The target is glutaredoxin: MSQVVVYSSDWCPYCMRAKALLEKKGVAFEEIKVDGKPQVRAEMAQKAGRTSVPQIWIGTRHIGGCDDLFALERAGKLDALLSA

The starting nanobody, numbered sequentially along its chain: EVQLVESGGGLVQPGRSLTLSCAASGFTFSTSWLGWYRQAPGKQRELVAAIWEDLSNYADSVKGRFTISRDNAKNSIYLQMNSLRPEDTALYYCAKLKPSEGYSSDGADALYWGQGTQVTVSS

Structure prediction before any mutation:
Amino acid sequence: MSQVVVYSSDWCPYCMRAKALLEKKGVAFEEIKVDGKPQVRAEMAQKAGRTSVPQIWIGTRHIGGCDDLFALERAGKLDALLSA
Amino acid sequence: EVQLVESGGGLVQPGRSLTLSCAASGFTFSTSWLGWYRQAPGKQRELVAAIWEDLSNYADSVKGRFTISRDNAKNSIYLQMNSLRPEDTALYYCAKLKPSEGYSSDGADALYWGQGTQVTVSS
């Protein structure tokens, strides 16, 4: 099973929404909190090409943020990525 | 014009309950990230509860005692505060939060807030 990584913040509605979807699917994920950690946020921005949270990886694949995750779910593609 | 009007504060004894209300106008309510801050005398303002659609989160100091809720038909959010303690004494603010960035628990990302409603918990 591919490793799932989520960069997040505690007071971020899109982060809460993305995590809720992954939790509903029973997916274990590593959560990397950016709150108060500018070095961690800079690392995320360099890897993702974006400064906003959340940012989600499944294995080596950068999924994007919450909207990107939900777009995959609506297209019926997310389960296959999570189980690949 | 964005307006946030808090009400429901008062003086209560420890262990009692209060419900705070916040009436909002001047922005799209149903898609907004909204929350309650509080500021005790001599302390920094802190975010204690926030809500977006059906999703909510709380500061650790109030989890299990406070419940945030929203009523889109009334453009209002509420804070049900149970098992109140003297340390909950503060000026409570309703706030519109910045939805697309990581928010700080110190309230640095609040876009708008009201005048506040005082809650005093004392015997």
């Amino acid at each position: 099973m591919s490793q799932v990584v989520v960069y997040s913040s505690d007071w971020c509605p899109y982060c809460m929404r993305a995590k809720a979807l992954l939790e509903k699917k029973g997916v274990a994920f590593e959560e990397i909190k950016v709150d108060g950690k500018p070095q961690v946020r800079a690392e995320m921005a360099q890897k993702a090409g974006r400064t906003s949270v959340p940012q989600i990886w499944i294995g080596t694949r950068h999924i994007g943020g919450c909207d990107d995750l939900f777009a995959l779910e609506r297209a019926g593609k997310l389960d296959a990525l999570l189980s690949a | 014009e964005v307006q946030l009007v808090e009400s429901g504060g008062g003086l209560v004894q420890p262990g009692r309950s209060l419900t705070l209300s916040c009436a909002a106008s001047g922005f799209t309510f149903s898609t907004s990230w909204l929350g309650w801050y509080r500021q005790a005398p001599g302390k920094q303002r802190e975010l204690v509860a926030a809500i977006w659609e059906d999703l909510s989160n709380y500061a650790d100091s109030v989890k299990g005692r406070f419940t945030i809720s929203r009523d889109n038909a009334k453009n209002s959010i509420y804070l049900q505060m149970n098992s109140l303690r003297p340390e909950d004494t503060a000026l409570y603010y309703c706030a519109k939060l910045k939805p697309s960035e990581g928010y700080s628990s110190d309230g640095a990302d609040a876009l708008y807030w009201g005048q506040g409603t005082q809650v005093t918990v004392s015997s």

All structures and changes in binding here are computed predictions, not laboratory measurements.

Problem: What does N57Y+Y103W, in the binder's CDR2 and CDR3, do to the starting design?

Solution: The mutant is predicted to bind worse. In the parent, N57 hydrogen-bonds to the backbone of target D10 and lies against target W11 and M16, while Y103 has no stable contact. The mutant cannot be placed reliably, so losing that hydrogen bond is only a possible cause.

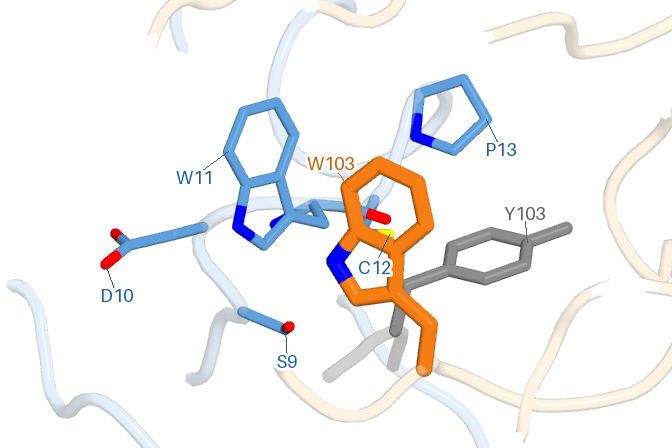
Y103W overlaid on the parent's pose near target W11, C12 and P13, with the old side chain gray, the new one orange and target residues blue. Dashes in these pictures mark polar contacts in a single prediction; the discussion ignores those that don't recur across predictions.

Problem: How does N57F+Y103L fare at the same positions?

Solution: It is a poorer predicted binder, again without a dependable pose. Phenylalanine cannot make the side-chain hydrogen bond to target D10, though either replacement could be responsible.

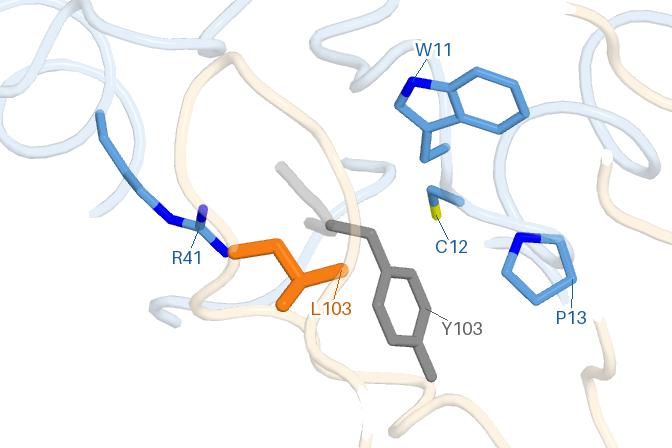
Y103L overlaid on the parent's pose near target W11, C12, P13 and R41.

Problem: What happens with W33Y+W52M, replacing tryptophans in CDR1 and CDR2?

Solution: This mutant is predicted to bind better and becomes the parent. W33 lay against target W11, P13 and M16; Y33 keeps P13 and hydrogen-bonds to the W11 backbone. M52 retains target P13 and Y14 but loses R17, and binder P99 gains Y14. The new hydrogen bond may explain the gain, but neither replacement is tested alone.

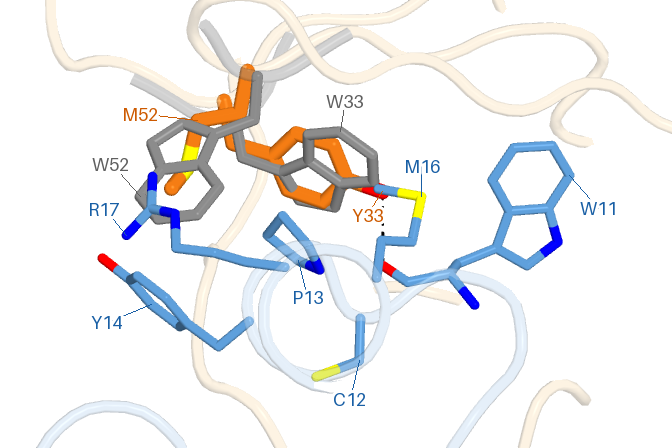
W33Y+W52M beside target W11, P13, Y14, M16 and R17.

Problem: And if those positions change again, with Y33V+M52Y?

Solution: The mutant is predicted to bind far more weakly, and its placement is uncertain. Valine lacks both the ring that meets target P13 and the hydroxyl that can bond to target W11, although Y52 may contribute too.

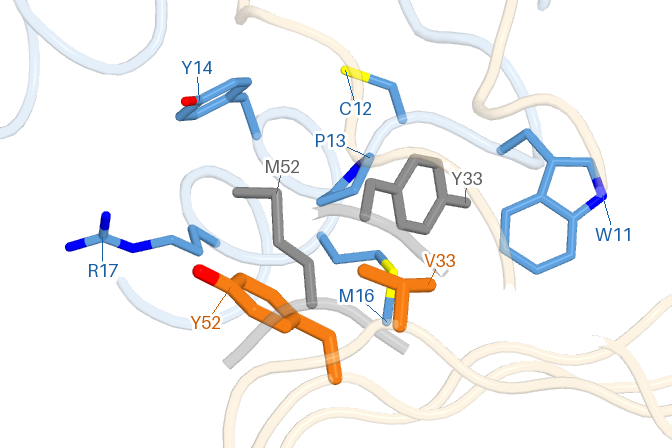
Y33V+M52Y with target W11, P13, Y14, M16 and R17.

Problem: What is the effect of M52L+S104K?

Solution: Predicted binding is about the same, so the parent stays. L52 keeps target P13 but loses Y14, and K104, like the serine, only grazes target R41. Elsewhere, binder L55 reaches target A20 and the backbone of binder D106 bonds to target S9, perhaps offsetting N57's lost contact with target M16.

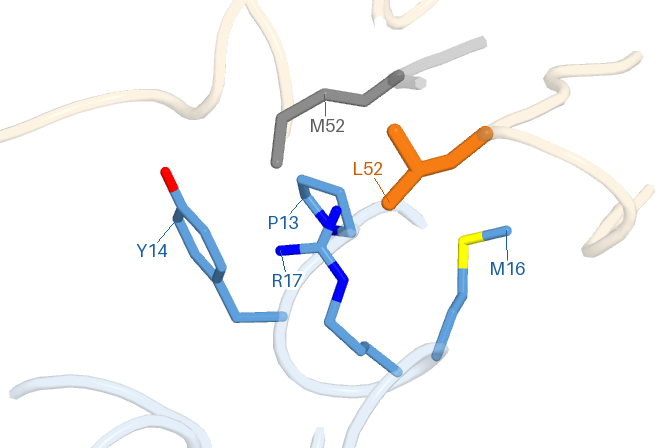
M52L near target P13, Y14, M16 and R17.

Problem: How does the design respond to P99L+S104T+S105G in CDR3?

Solution: It is predicted to bind more tightly, and all three replacements carry forward. L99 covers target P13 and Y14 as proline did. Where the serines hardly met the target, T104 and G105 make backbone hydrogen bonds to its R41, and T104 rests on its S52.

Binder Y103 gains target C12 and P13, suggesting a better-seated loop. That apparently outweighs the costs: binder G102 loses its bond to R41, M52 loses target Y14, and binder E101 nears the similarly charged target D67.

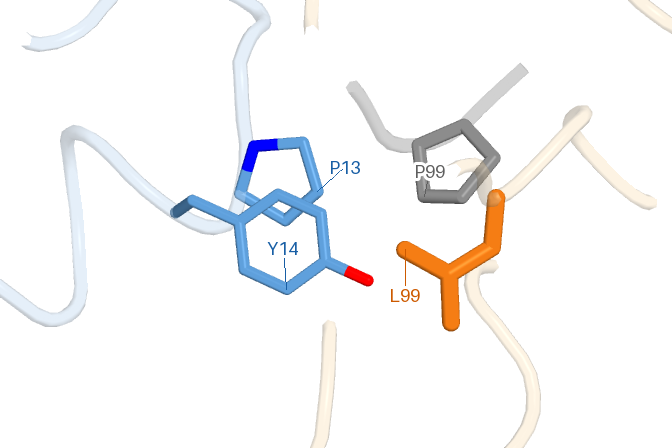
P99L beside target P13 and Y14.

Problem: What follows from L55Q+G107S, in CDR2 and CDR3?

Solution: The result is a poorer predicted binder. L55 lay against target M16 and R17; Q55 trades R17 for A20 and hydrogen-bonds to target E23. Position 107 stays peripheral, but binder G105 loses its bond to target R41. The new hydrogen bond and some extra CDR2 packing seem not to repay these losses.

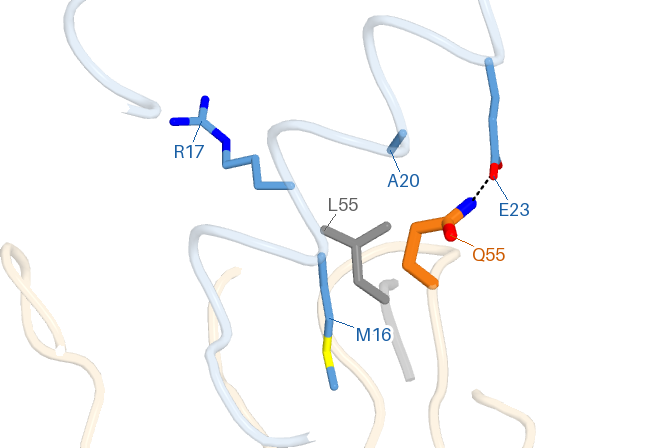
L55Q with target M16, R17, A20 and E23.

Problem: How does L55H+G105D compare with the parent?

Solution: It is predicted to bind worse. H55 also shifts from target R17 to A20, and D105 loses the backbone bond to target R41 despite its complementary charge. Glycine may permit a backbone shape that aspartate disfavors, though the loss of hydrophobic leucine could matter as well.

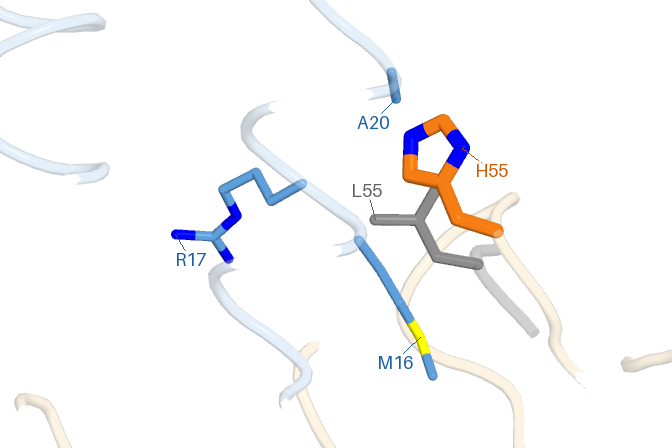
L55H near target M16, R17 and A20.

Problem: What does S56W+Y58I do in CDR2?

Solution: Predicted binding hardly moves, and the parent is kept. Before and after, position 56 merely brushes target M16, and position 58 target W11. Binder A59 gains contact with W11, while binder D60 approaches the similarly charged target D10.

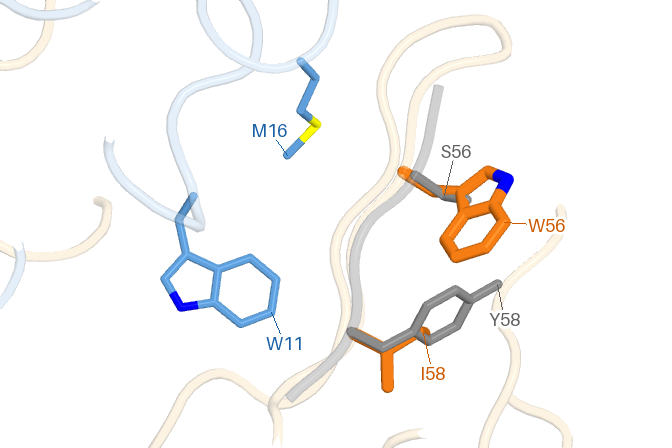
S56W+Y58I with target W11 and M16.

Problem: What if two binder tyrosines are replaced, in Y33A+Y103F?

Solution: This is a far poorer predicted binder, with no trustworthy pose. Alanine removes Y33's means of contacting target P13 and bonding to target W11. Phenylalanine could in principle preserve Y103's packing on target C12 and P13 and its backbone bonds to target R41 and V53, so Y33A is the likelier, though unproven, cause.

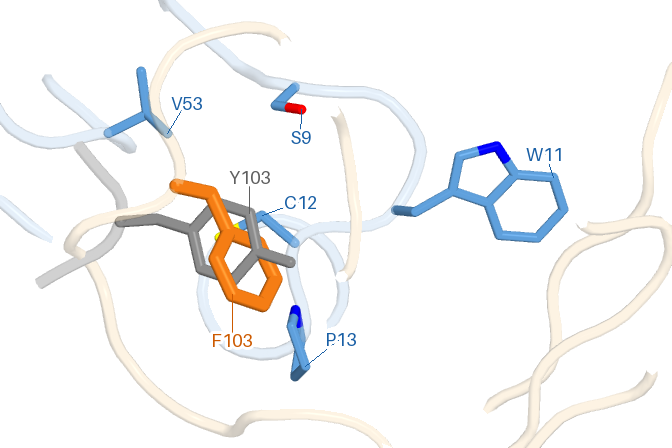
Y103F among target S9, W11, C12, P13 and V53.

Problem: How do the larger side chains of A59F+L99W perform?

Solution: The mutant is predicted to bind about as well as the parent, which remains. F59 stays marginal to target W11. W99 adds target S9, W11 and C12 to leucine's contacts, but binder Y103 loses C12 and N57 loses target M16. Packing may simply be redistributed.

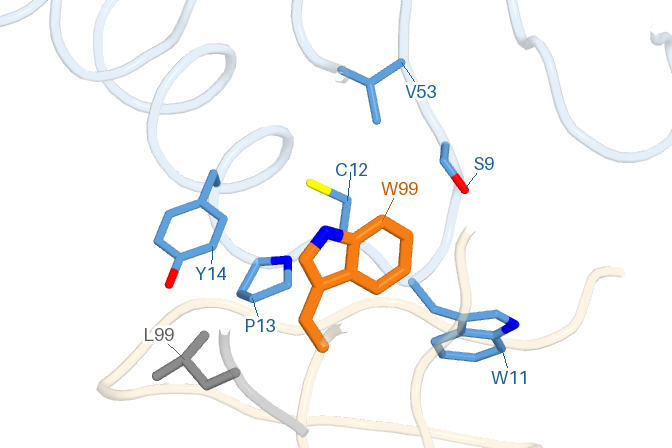
L99W among target S9, W11, C12, P13, Y14 and V53.

Problem: What comes of S100P+E101R in CDR3?

Solution: A better predicted binder results, and it becomes the parent. P100 preserves the backbone hydrogen bond to target Y14. R101 only skims Y14, but the pairing of negative charges with target D67 is gone. Binder Y103 gains Y14, and T104 gains target T51. Relieved repulsion and a stiffer loop are both plausible reasons.

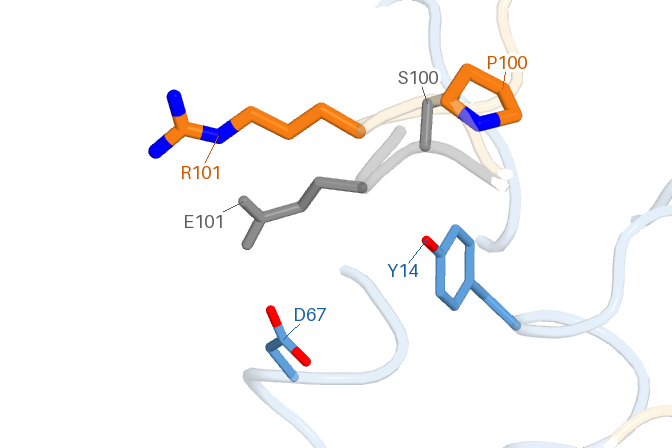
S100P+E101R near target Y14 and D67.

Problem: Where does N57M+G102Y leave the design?

Solution: It is predicted to bind far worse. M57 still lies against target W11 and M16 but makes no bond to D10. Y102 settles on target S52, which glycine scarcely reached. Meanwhile binder P100 and G105 lose their bonds to target Y14 and R41, and T104 leaves target T51. Packing apparently cannot substitute for these hydrogen bonds.

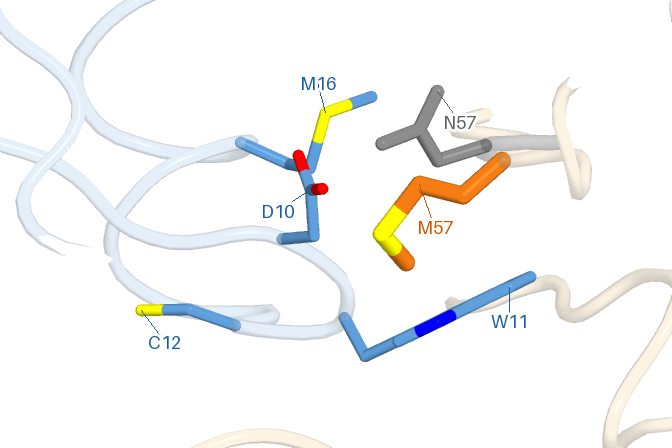
N57M beside target D10, W11, C12 and M16.

Problem: What about M52W+G102Y?

Solution: This mutant is predicted to bind more tightly and is the new parent. Methionine touched only target P13, whereas the restored tryptophan spans P13, Y14 and R17, a surface that plausibly suits a broad ring. Y102 again rests on target S52, which points to N57M as the likely liability in the previous mutant.

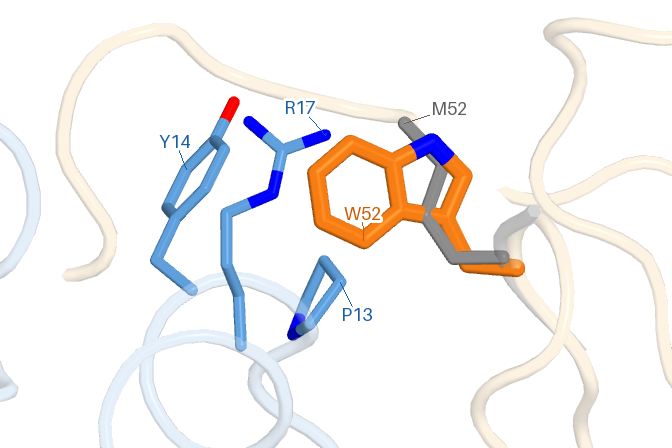
M52W beside target P13, Y14 and R17.

Problem: What difference does Y58R+R101K make?

Solution: Predicted binding is essentially unchanged, and the parent stands. Old and new side chains alike sit at the fringe, position 58 by target W11 and position 101 by target Y14. Binder K63 no longer lies near the similarly charged target K33, with no evident benefit.

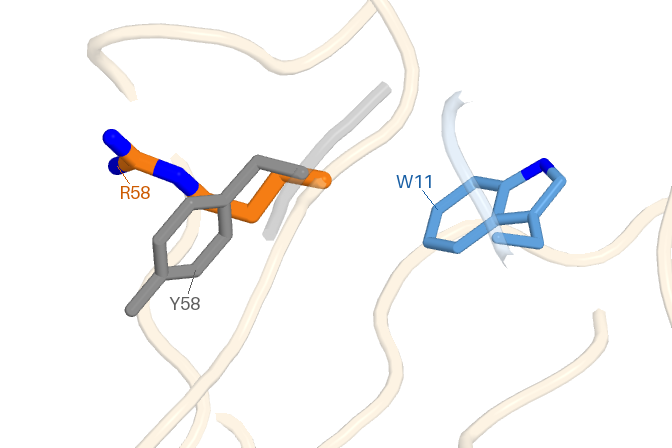
Y58R near target W11.

Problem: How does N57T+L99R turn out?

Solution: The mutant is predicted to bind more weakly. T57 keeps target W11 and M16 but, although polar, misses the D10 backbone. R99 keeps target P13 and loses Y14. Either loss could outweigh binder A59's new contact with W11.

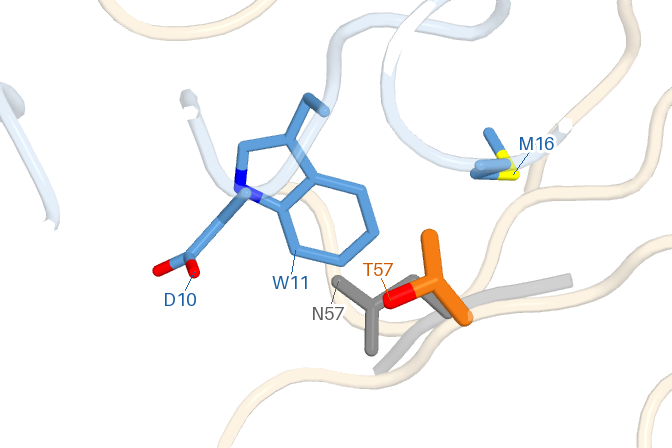
N57T with target D10, W11 and M16.

Problem: What does N57Y+L99F+D106S do?

Solution: It is predicted to bind far worse, and no reliable pose emerges. In the parent, D106 forms a salt bridge with target R41 and bonds to the target G36 backbone, despite lying against the acidic target D35. Serine cannot form that bridge, and N57's bond to target D10 is also at risk, but the three replacements cannot be separated.

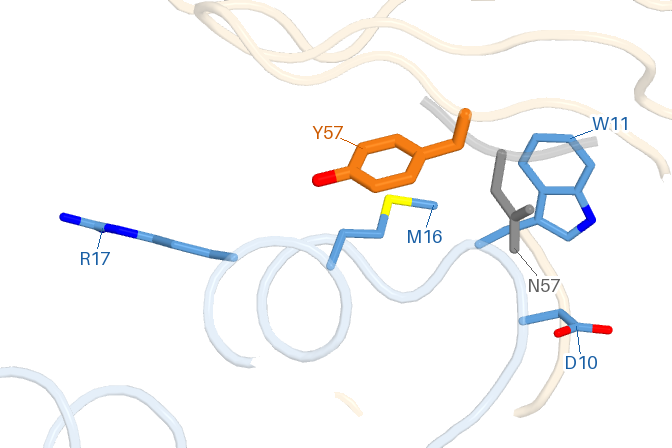
N57Y near target D10, W11, M16 and R17.

The best design carries W33Y+P99L+S100P+E101R+G102Y+S104T+S105G and is predicted to bind far better than the start: EVQLVESGGGLVQPGRSLTLSCAASGFTFSTSYLGWYRQAPGKQRELVAAIWEDLSNYADSVKGRFTISRDNAKNSIYLQMNSLRPEDTALYYCAKLKLPRYYTGDGADALYWGQGTQVTVSS

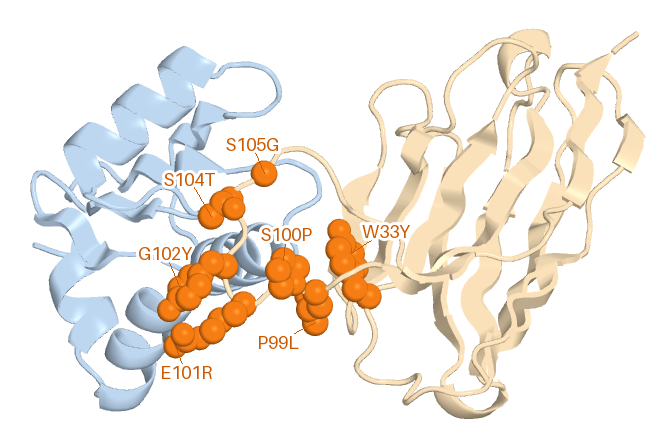
The final complex, with the target pale blue, the binder pale orange and side chains that differ from the start as orange spheres.

The predictions favor a binder that covers target W11, P13, Y14 and M16 with hydrophobic side chains while hydrogen-bonding to the nearby backbone. Binder Y33 and N57 supply such bonds, and every mutant that replaces either is a poorer predicted binder, though always with other replacements present. Around them, binder L47 and A50 cover target W11, and the favored choices are a broad aromatic at 52, leucine at 55 and a hydrophobic residue at 99.

In CDR3, the predictions favor Y103 against target C12, P13 and V53, Y102 on target S52, and the P100 backbone bonded to target Y14. Target R41 is held by the backbones of binder T104 and G105 and the negative charge of D106. The predictions argue against an acid at binder position 101, polar replacements at 55, and changes that cost G105 its hydrogen bond. Replacements at the binder's fringe positions 56, 58 and 59 show little predicted benefit.